# Nanobody design against prophage pi2 protein 40

A phenylalanine near the C terminus of prophage pi2 protein 40, from Lacticaseibacillus paracasei, marked a mostly helical site where the starting nanobody gathered side chains from both CDR1 and CDR2. All structures and outcomes here were computed, with each verdict resting on a predicted interface and none on an assay.

Target sequence, possibly a single domain of the protein: MEKQITIDNKVITLKGSGAIPILYKSQFGTDFFGDVIQFSALAGPLDQAVDEDGNLDVTQLNPEQLDGLDLSVLYRLIWIFAKHADSSIAPMEEWFGQFDSFPLGDVMPAVTEILTALFKTSKK

Starting nanobody (VHH, 116 residues): EVQLVESGGGQVETGGSLRLSCQASGSLSDILFVAWFRQRPGKEREFVATILTNRDYTTYGSSVKGRFTISRDNAKSTVYLQMNSLKPEDTAVYYCYAIVDADFSWGQGTQVTVSS

Here is the predicted structure of the unmutated complex.
Amino acid sequence: MEKQITIDNKVITLKGSGAIPILYKSQFGTDFFGDVIQFSALAGPLDQAVDEDGNLDVTQLNPEQLDGLDLSVLYRLIWIFAKHADSSIAPMEEWFGQFDSFPLGDVMPAVTEILTALFKTSKK
Amino acid sequence: EVQLVESGGGQVETGGSLRLSCQASGSLSDILFVAWFRQRPGKEREFVATILTNRDYTTYGSSVKGRFTISRDNAKSTVYLQMNSLKPEDTAVYYCYAIVDADFSWGQGTQVTVSS
Repeated sequence: MEKQITIDNKVITLKGSGAIPILYKSQFGTDFFGDVIQFSALAGPLDQAVDEDGNLDVTQLNPEQLDGLDLSVLYRLIWIFAKHADSSIAPMEEWFGQFDSFPLGDVMPAVTEILTALFKTSKK
Repeated sequence: EVQLVESGGGQVETGGSLRLSCQASGSLSDILFVAWFRQRPGKEREFVATILTNRDYTTYGSSVKGRFTISRDNAKSTVYLQMNSLKPEDTAVYYCYAIVDADFSWGQGTQVTVSS
């Protein structure tokens, strides 16, 4: 599944496939499904911290409320889908650094749609 | 859009137990995850527990770990939160939360009150 979004007049393609768990482990050294469960714990706080314009106010994310979860899991999910779509993109820090602001509220729906498709149980 | 209906809230004494239910419209197998959050008086919503609906992956907030258990029944499109050894600090409105595709859904909440 591929999704395209526009950020700062740049078209970004996010891609999910059955290869994602392998690519994720290779890239980050952690289990993809284990990190997705951590994302699910962040989802409520993130929903509350995103304003009407899609901007995330990270100061509204209380680290104790997040139970020690690392916000970098969000950026890892976004980047691995982008890297899967275009293997030539820069490493994570440089790639995110090209944007003046990163509208998580606009990007997360595409991420969750890809995640939902990866997690669906198919029965024959 | 998925709709979520919580039930099972009520009043219970310290040390007691309650089981909350979250019934989803449609199949749980189409939902990425279902989570419980709570809002204690004067506090922000905080994470309680989550389950990936197509796997046995669960995790819990540190304040409830060992006392609460999240589970699912896909045949009933329902996620449960078993709450044991309840404390006055567990008094809150409990919300069910789910993500399906690009849709983000909260239930209306159910009140849990734990008296001393």

Residues are numbered sequentially along each chain, without an antibody numbering scheme. Each variant was made from, and compared with, the best design up to that point, called the parent sequence.

## 1. L32H

L32H was a probable impairment of binding, and a large one. In the parent sequence, Leu32 of CDR1 lay against target Leu115, Thr116 and Phe119. With histidine there, no reliable complex emerged. A polar imidazole was presumably a poor match for this largely hydrophobic patch, and leucine stayed.

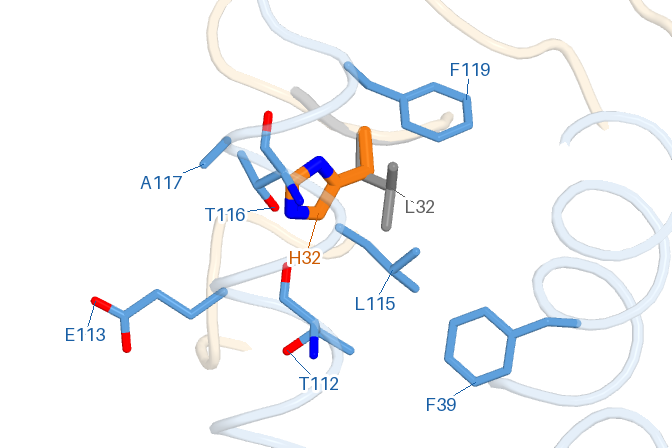
L32H laid onto the parent's pose, with the old side chain in gray, the new one in orange and target residues, including Leu115, Thr116 and Phe119, in blue. These views use one predicted model apiece and draw its polar contacts as dashes; the discussion ignores those that don't recur across predictions.

## 2. Y57L

Introduced into this binder, Y57L was a predicted improvement for binding. Tyr57 in CDR2 had rested on target Phe33 and Gly34, whereas leucine kept Phe33 and reached Ile37. Elsewhere, binder Glu44, Tyr97 and Trp106 picked up target Gln65, Asp47 and Gln48, respectively. The smaller, branched side chain may have suited the nonpolar helix face and let the nanobody settle more closely. This variant became the parent sequence.

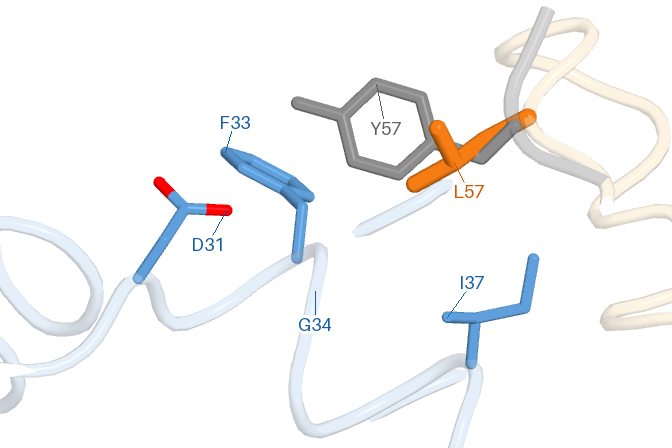
Y57L beside target Phe33, Gly34 and Ile37.

## 3. D30E/F33Y

According to the structural model, D30E/F33Y sharply decreased binding to the target. Both positions belong to CDR1, where Asp30 had only grazed target Thr116 and Lys120, while Phe33 had sat against target Phe39, Ser40 and Ala43. The variant could not be placed with confidence. One substitution lengthened a peripheral acid and the other added a hydroxyl to a packed ring, but this variant alone could not separate their effects. Neither was kept.

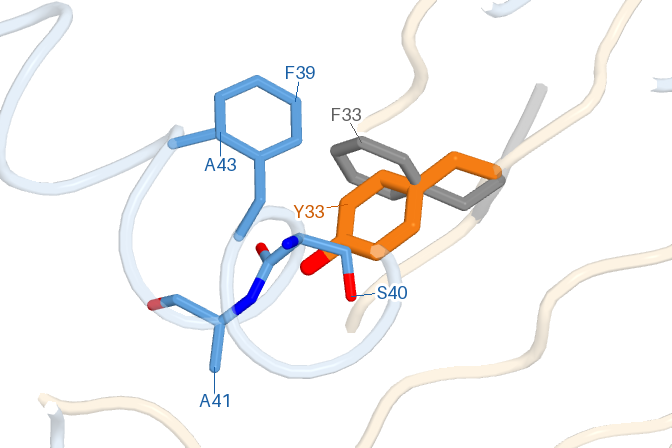
The F33Y substitution of this pair, laid onto the parent's pose near target Phe39, Ser40 and Ala43.

## 4. Y97R

Carrying Y97R, the binder was expected to attach much less firmly. Tyr97 in CDR3 had covered target Ala43, Gly44 and Asp47, but arginine barely reached the last two. Binder Phe33 traded target Ala43 for Val36, while binder Thr50 and Leu52 lost packing on Ser40 and Val36, respectively.

An acid nearby did not make arginine a good fit. Alanine and glycine leave a flat stretch of helix, which a ring probably covered better than a flexible, charged chain. Tyrosine was retained.

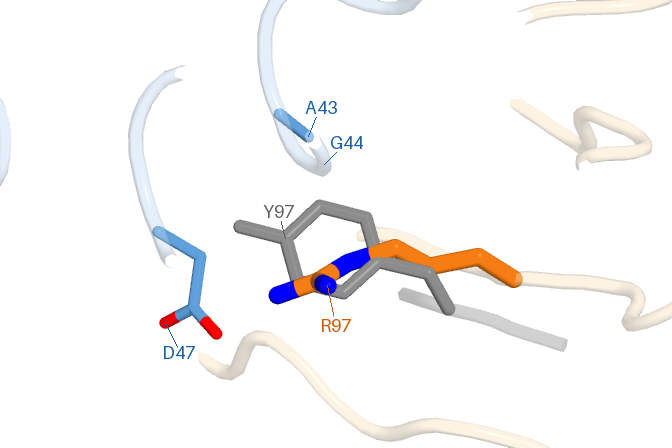
Y97R facing target Ala43, Gly44 and Asp47.

## 5. F33Y

Under F33Y alone, the predicted affinity moved steeply downward. The contacts of binder Phe33 with target Phe39, Ser40 and Ala43 gave way to an uncertain pose. This substitution was therefore sufficient for a loss like that of variant 3, which left the effect of D30E unknown. The added hydroxyl may have lacked room or a hydrogen-bonding partner, and the parent sequence kept phenylalanine.

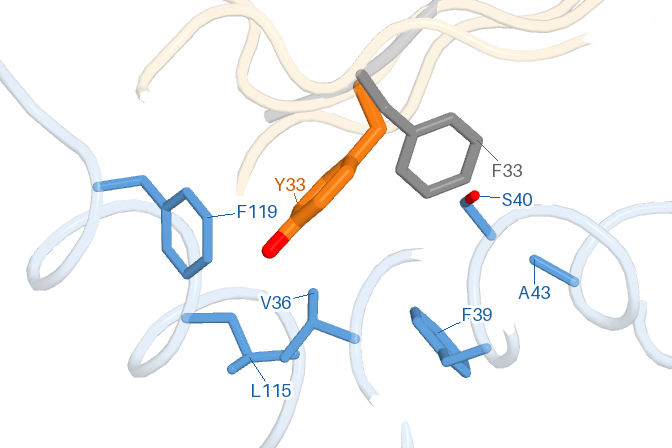
F33Y laid onto the parent's pose among target Val36, Phe39, Ser40, Ala43, Leu115 and Phe119.

## 6. T59F

T59F gave a far worse binder in the prediction. Thr59 of CDR2 had leaned on target Ile37, and the phenylalanine variant found no dependable binding mode. Although isoleucine is a natural hydrophobic partner for a ring, the space was probably too small for one. Threonine remained.

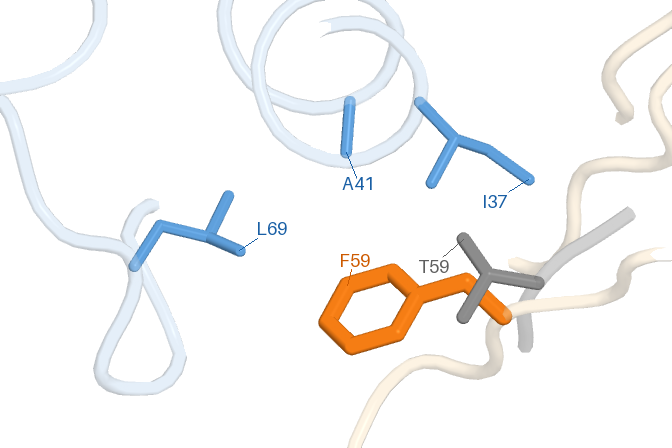
T59F laid onto the parent's pose near target Ile37, Ala41 and Leu69.

## 7. D101N/A102L

D101N/A102L was a probable impairment of binding to the target. In CDR3, Asp101 had made backbone-mediated hydrogen bonds with target Thr112, Thr116 and Glu113, whereas Asn101 held no steady contact. Leu102 met target Pro109 as alanine had, and binder Phe33 lost target Phe39.

The loop seems to have shifted out of its hydrogen-bonding position, though either substitution could have been responsible. Both were dropped.

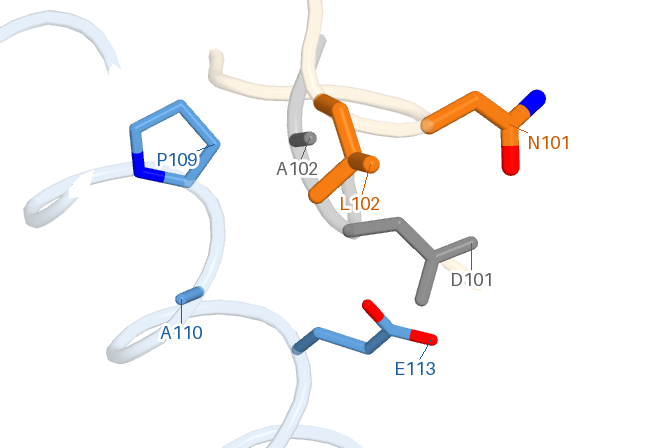
D101N/A102L near target Pro109, Ala110 and Glu113, with the parent laid onto the new pose.

## 8. L32E/A102R

Introduced together, L32E/A102R was a major predicted setback for binding. Binder Leu32 had touched target Leu115 and Phe119, and binder Ala102 had touched Pro109. The model could not settle on a pose for the variant. Each substitution brought a charge to a nonpolar contact, where shedding water is costly, so either or both may have done the damage. The parent sequence was unchanged.

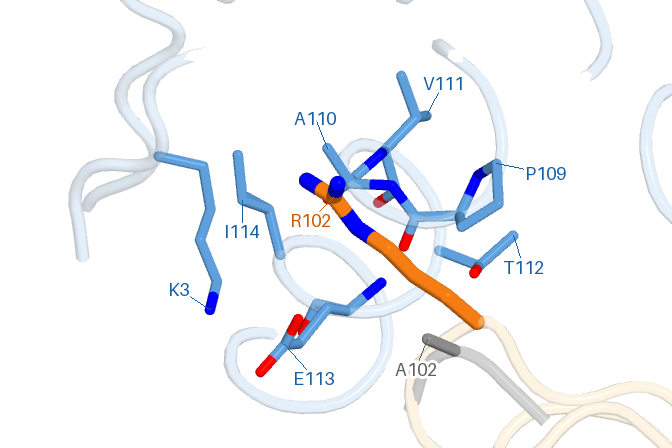
The A102R substitution of this pair, laid onto the parent's pose near target Pro109, Thr112 and Glu113.

## 9. L32F

According to the structural model, L32F decreased binding. The ring kept leucine's contacts with target Leu115 and Phe119 and extended to Val36 and Phe39. However, binder Phe33 lost target Phe39, and binder Thr50 and Tyr97 lost packing on Ser40 and Asp47, respectively.

Phenylalanine was tolerated better than histidine, consistent with a hydrophobic site, but its bulk apparently displaced other parts of the binder. More contacts at one position did not make a better interface, and leucine stayed.

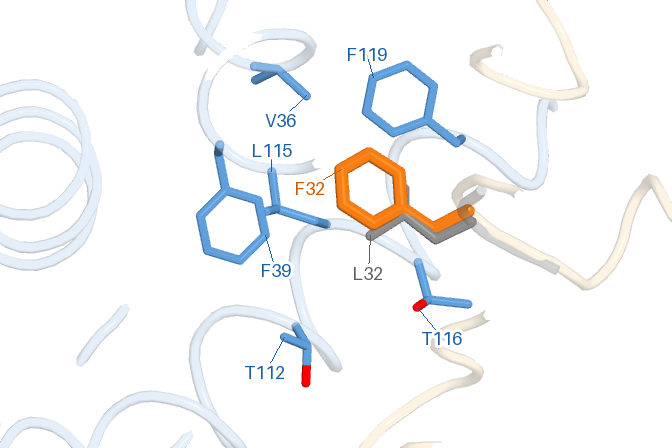
L32F among target Val36, Phe39, Leu115 and Phe119.

## 10. T50S/L52Y

Carrying T50S/L52Y, the binder was predicted to attach far less firmly. In CDR2, Thr50 had packed against target Ile37 and Ser40 and hydrogen-bonded to the latter, while Leu52 had bridged Val36, Ile37 and Phe119. No trustworthy arrangement was found for the variant. Serine removed a methyl group and tyrosine brought a large ring with a polar tip into a hydrophobic cluster. Their separate effects were unresolved, and neither was carried forward.

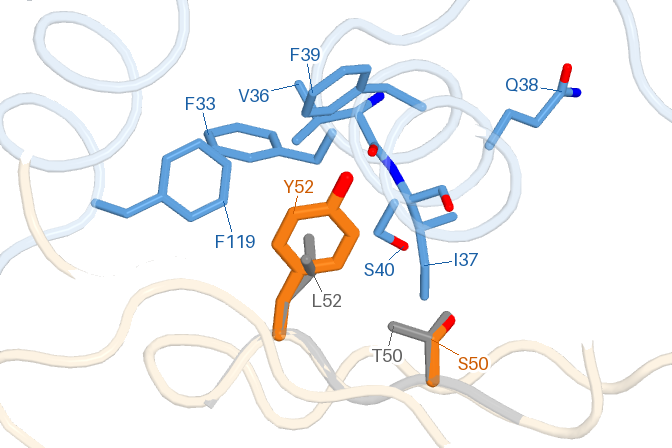
T50S/L52Y laid onto the parent's pose near target Val36, Ile37, Ser40 and Phe119.

## 11. Y97I

Under Y97I, the modelled affinity fell a long way. Binder Tyr97 had spanned target Ala43, Gly44 and Asp47, and isoleucine left the placement of the nanobody in doubt. Hydrophobicity alone appeared insufficient, perhaps because a short, branched chain lacked the flat face and reach of tyrosine. The substitution was discarded.

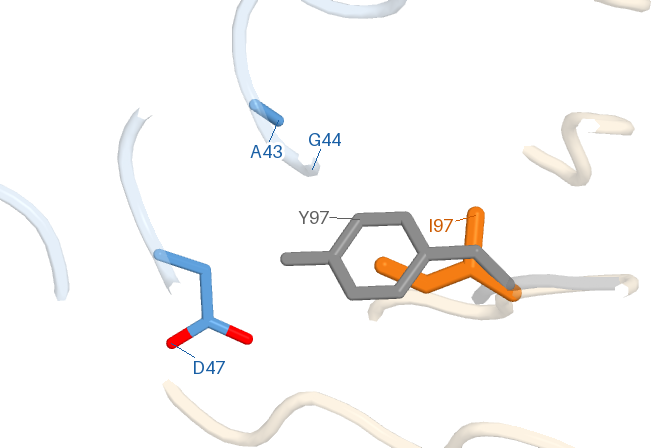
Y97I laid onto the parent's pose opposite target Ala43, Gly44 and Asp47.

## 12. A102P

A102P produced a much worse predicted binder. Proline gave up alanine's contact with target Pro109 and only brushed Glu113. Binder Thr50, Arg55 and Tyr97 also lost packing on target Ser40, Phe119 and Asp47, respectively. Proline restricts the backbone and has no amide hydrogen, so it may have reshaped CDR3 and unsettled the wider interface. Alanine was kept.

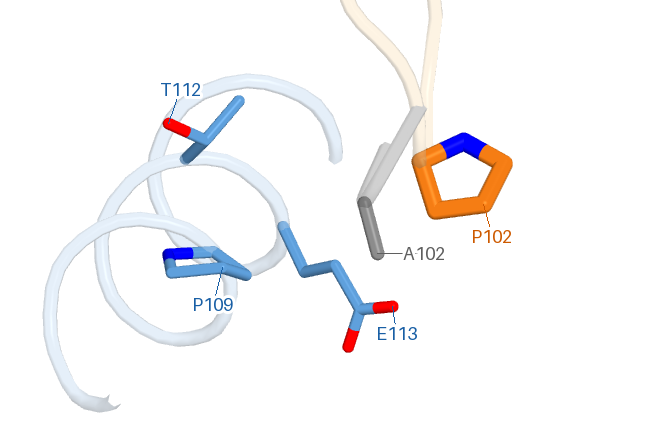
A102P near target Pro109, Thr112 and Glu113.

## 13. D56G/D101G

D56G/D101G was a probable improvement in binding to the target. Position 56 in CDR2 had no lasting target contact before or after. Gly101 preserved the backbone-mediated hydrogen bonds with target Thr112, Thr116 and Glu113, so these did not require the aspartate side chain. Binder Leu32 gained target Thr116, while binder Leu57 lost target Phe33.

Removing an acid near target Glu113 may have eased repulsion, or glycine may have relaxed either loop. Neither substitution was tested alone, and the pair entered the parent sequence together.

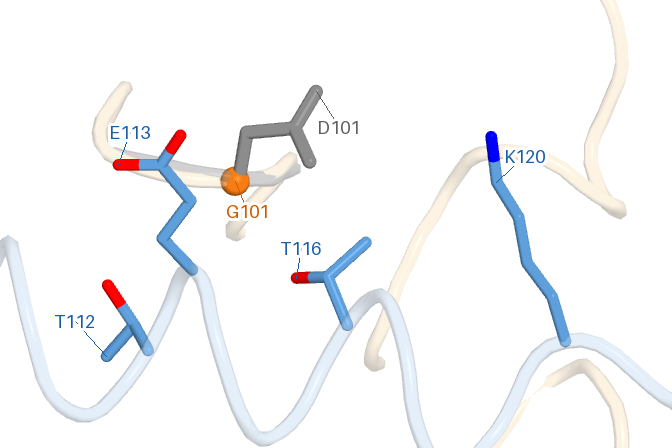
The D101G substitution of this pair beside target Thr112, Glu113, Thr116 and Lys120.

## 14. A102W

Introduced into this binder, A102W was a severe setback for predicted binding. Tryptophan kept alanine's partner, target Pro109, and added Phe39, Val50, Gly105 and Met108. Contacts changed well beyond it. Binder Leu32 swapped target Thr116 for Phe39, binder Leu57 regained target Phe33, and binder Tyr97 hydrogen-bonded to the backbone of Ala43. Meanwhile, binder Arg45 lost target Gln48, and binder Asn54 lost its hydrogen bond to the backbone of Phe119.

The indole apparently fitted only by rearranging the complex, at a cost its new packing did not repay. Alanine again remained.

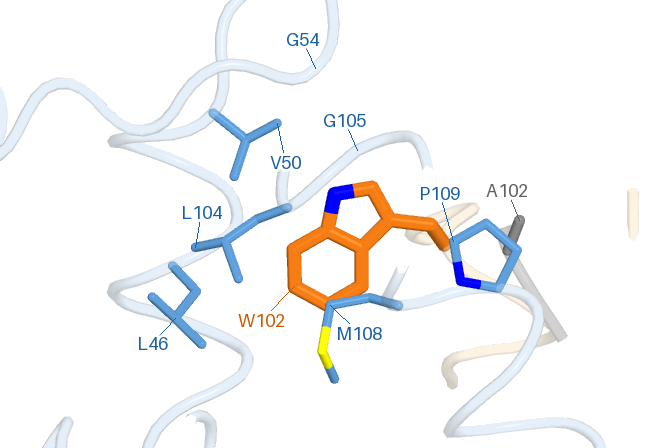
A102W near target Val50, Gly105, Met108 and Pro109, with the parent laid onto the new pose.

## 15. L52S

According to the structural model, L52S greatly decreased binding. Binder Leu52 had filled the space between target Val36, Ile37 and Phe119, and without it the complex was poorly defined. A small, polar serine probably left a gap where the two target helices came together. Leucine was retained.

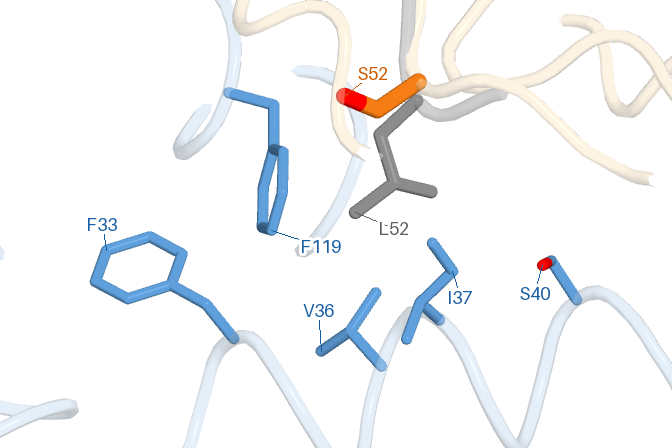
L52S laid onto the parent's pose near target Val36, Ile37 and Phe119.

## 16. Y97S

Carrying Y97S, the binder was expected to hold the target much less firmly. In this parent sequence, Tyr97 covered target Ala43, Gly44 and Asp47 and also hydrogen-bonded to Asp47. Serine made no persistent contact. Binder Phe104 left target Pro109 and Thr112 for Ala43, and binder Ile99 lost target Phe39.

A hydroxyl without the ring was evidently too short to serve. With arginine and isoleucine also faring badly, tyrosine's shape seemed to be what mattered, and it stayed.

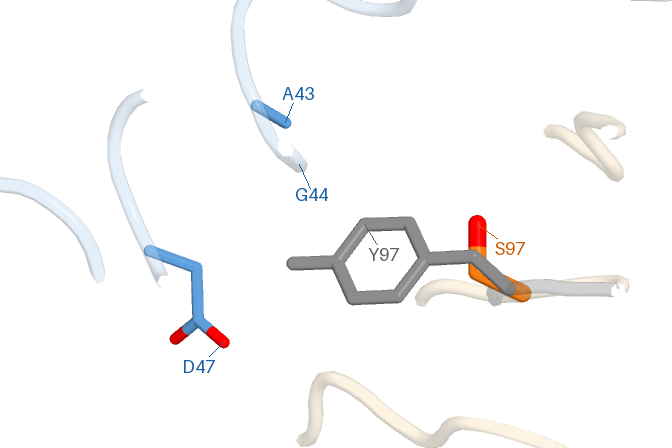
Y97S opposite target Ala43, Gly44 and Asp47.

## 17. V100A

Under V100A, the computed affinity moved upward. Valine and alanine at this CDR3 position both made only glancing contact with target Thr116. Binder Ala102 gained packing on target Glu113, while Gly101 lost its backbone hydrogen bond to that residue. These small shifts did not clearly explain the gain, though removing a β-branch may have eased the loop's conformation. The substitution was kept.

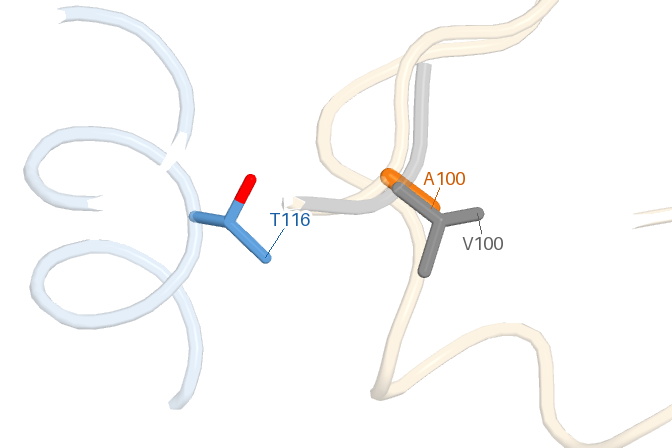
V100A beside target Thr116.

## The final design and what the target favored

The best design was variant 17, which carried D56G/Y57L/V100A/D101G. Its interface was modelled with confidence, and its predicted binding was far better than that of the starting nanobody.

Final sequence: EVQLVESGGGQVETGGSLRLSCQASGSLSDILFVAWFRQRPGKEREFVATILTNRGLTTYGSSVKGRFTISRDNAKSTVYLQMNSLKPEDTAVYYCYAIAGADFSWGQGTQVTVSS

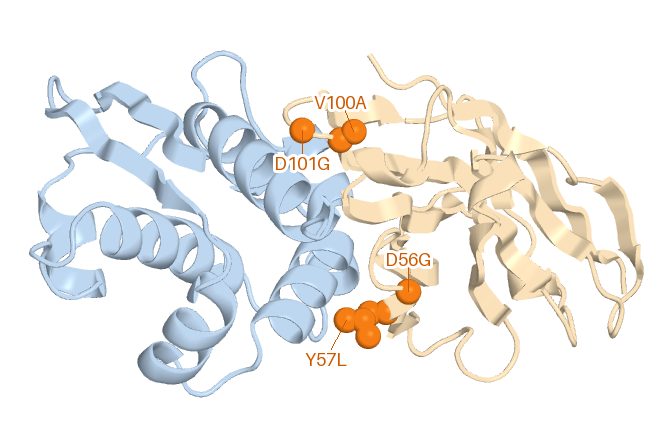
The final complex, with the target in pale blue, the binder in pale orange and the side chains of D56G/Y57L/V100A/D101G as orange spheres.

The predictions favored closely fitted hydrophobic side chains at the center of the site. Binder Leu32 suited target Leu115, Thr116 and Phe119, and binder Leu52 suited Val36, Ile37 and Phe119. Position 33 called for phenylalanine, without a hydroxyl, against target Phe39, Ser40 and Ala43. Position 97 called for tyrosine, lying over target Ala43 and Gly44 and hydrogen-bonding to Asp47.

Around this core, the final model held hydrogen bonds from binder Thr50 to target Ser40, from Asn54 and Arg55 to the target backbone at Phe119 and Leu118, and between Gly101 and target Thr112 and Thr116. Binder Asp30 formed a salt bridge with target Lys120. None of these positions was varied alone, so their individual worth remained uncertain.

At the edges, the predictions favored modest side chains: leucine at 57, threonine at 59, alanine at 100 and 102, and glycine at 56 and 101 as a pair. Every gain came from making side chains smaller outside the core. The changes to avoid were added polarity at 32, 33 or 52, loss of the ring at 97, extra bulk at 32, 59 or 102, and proline at 102.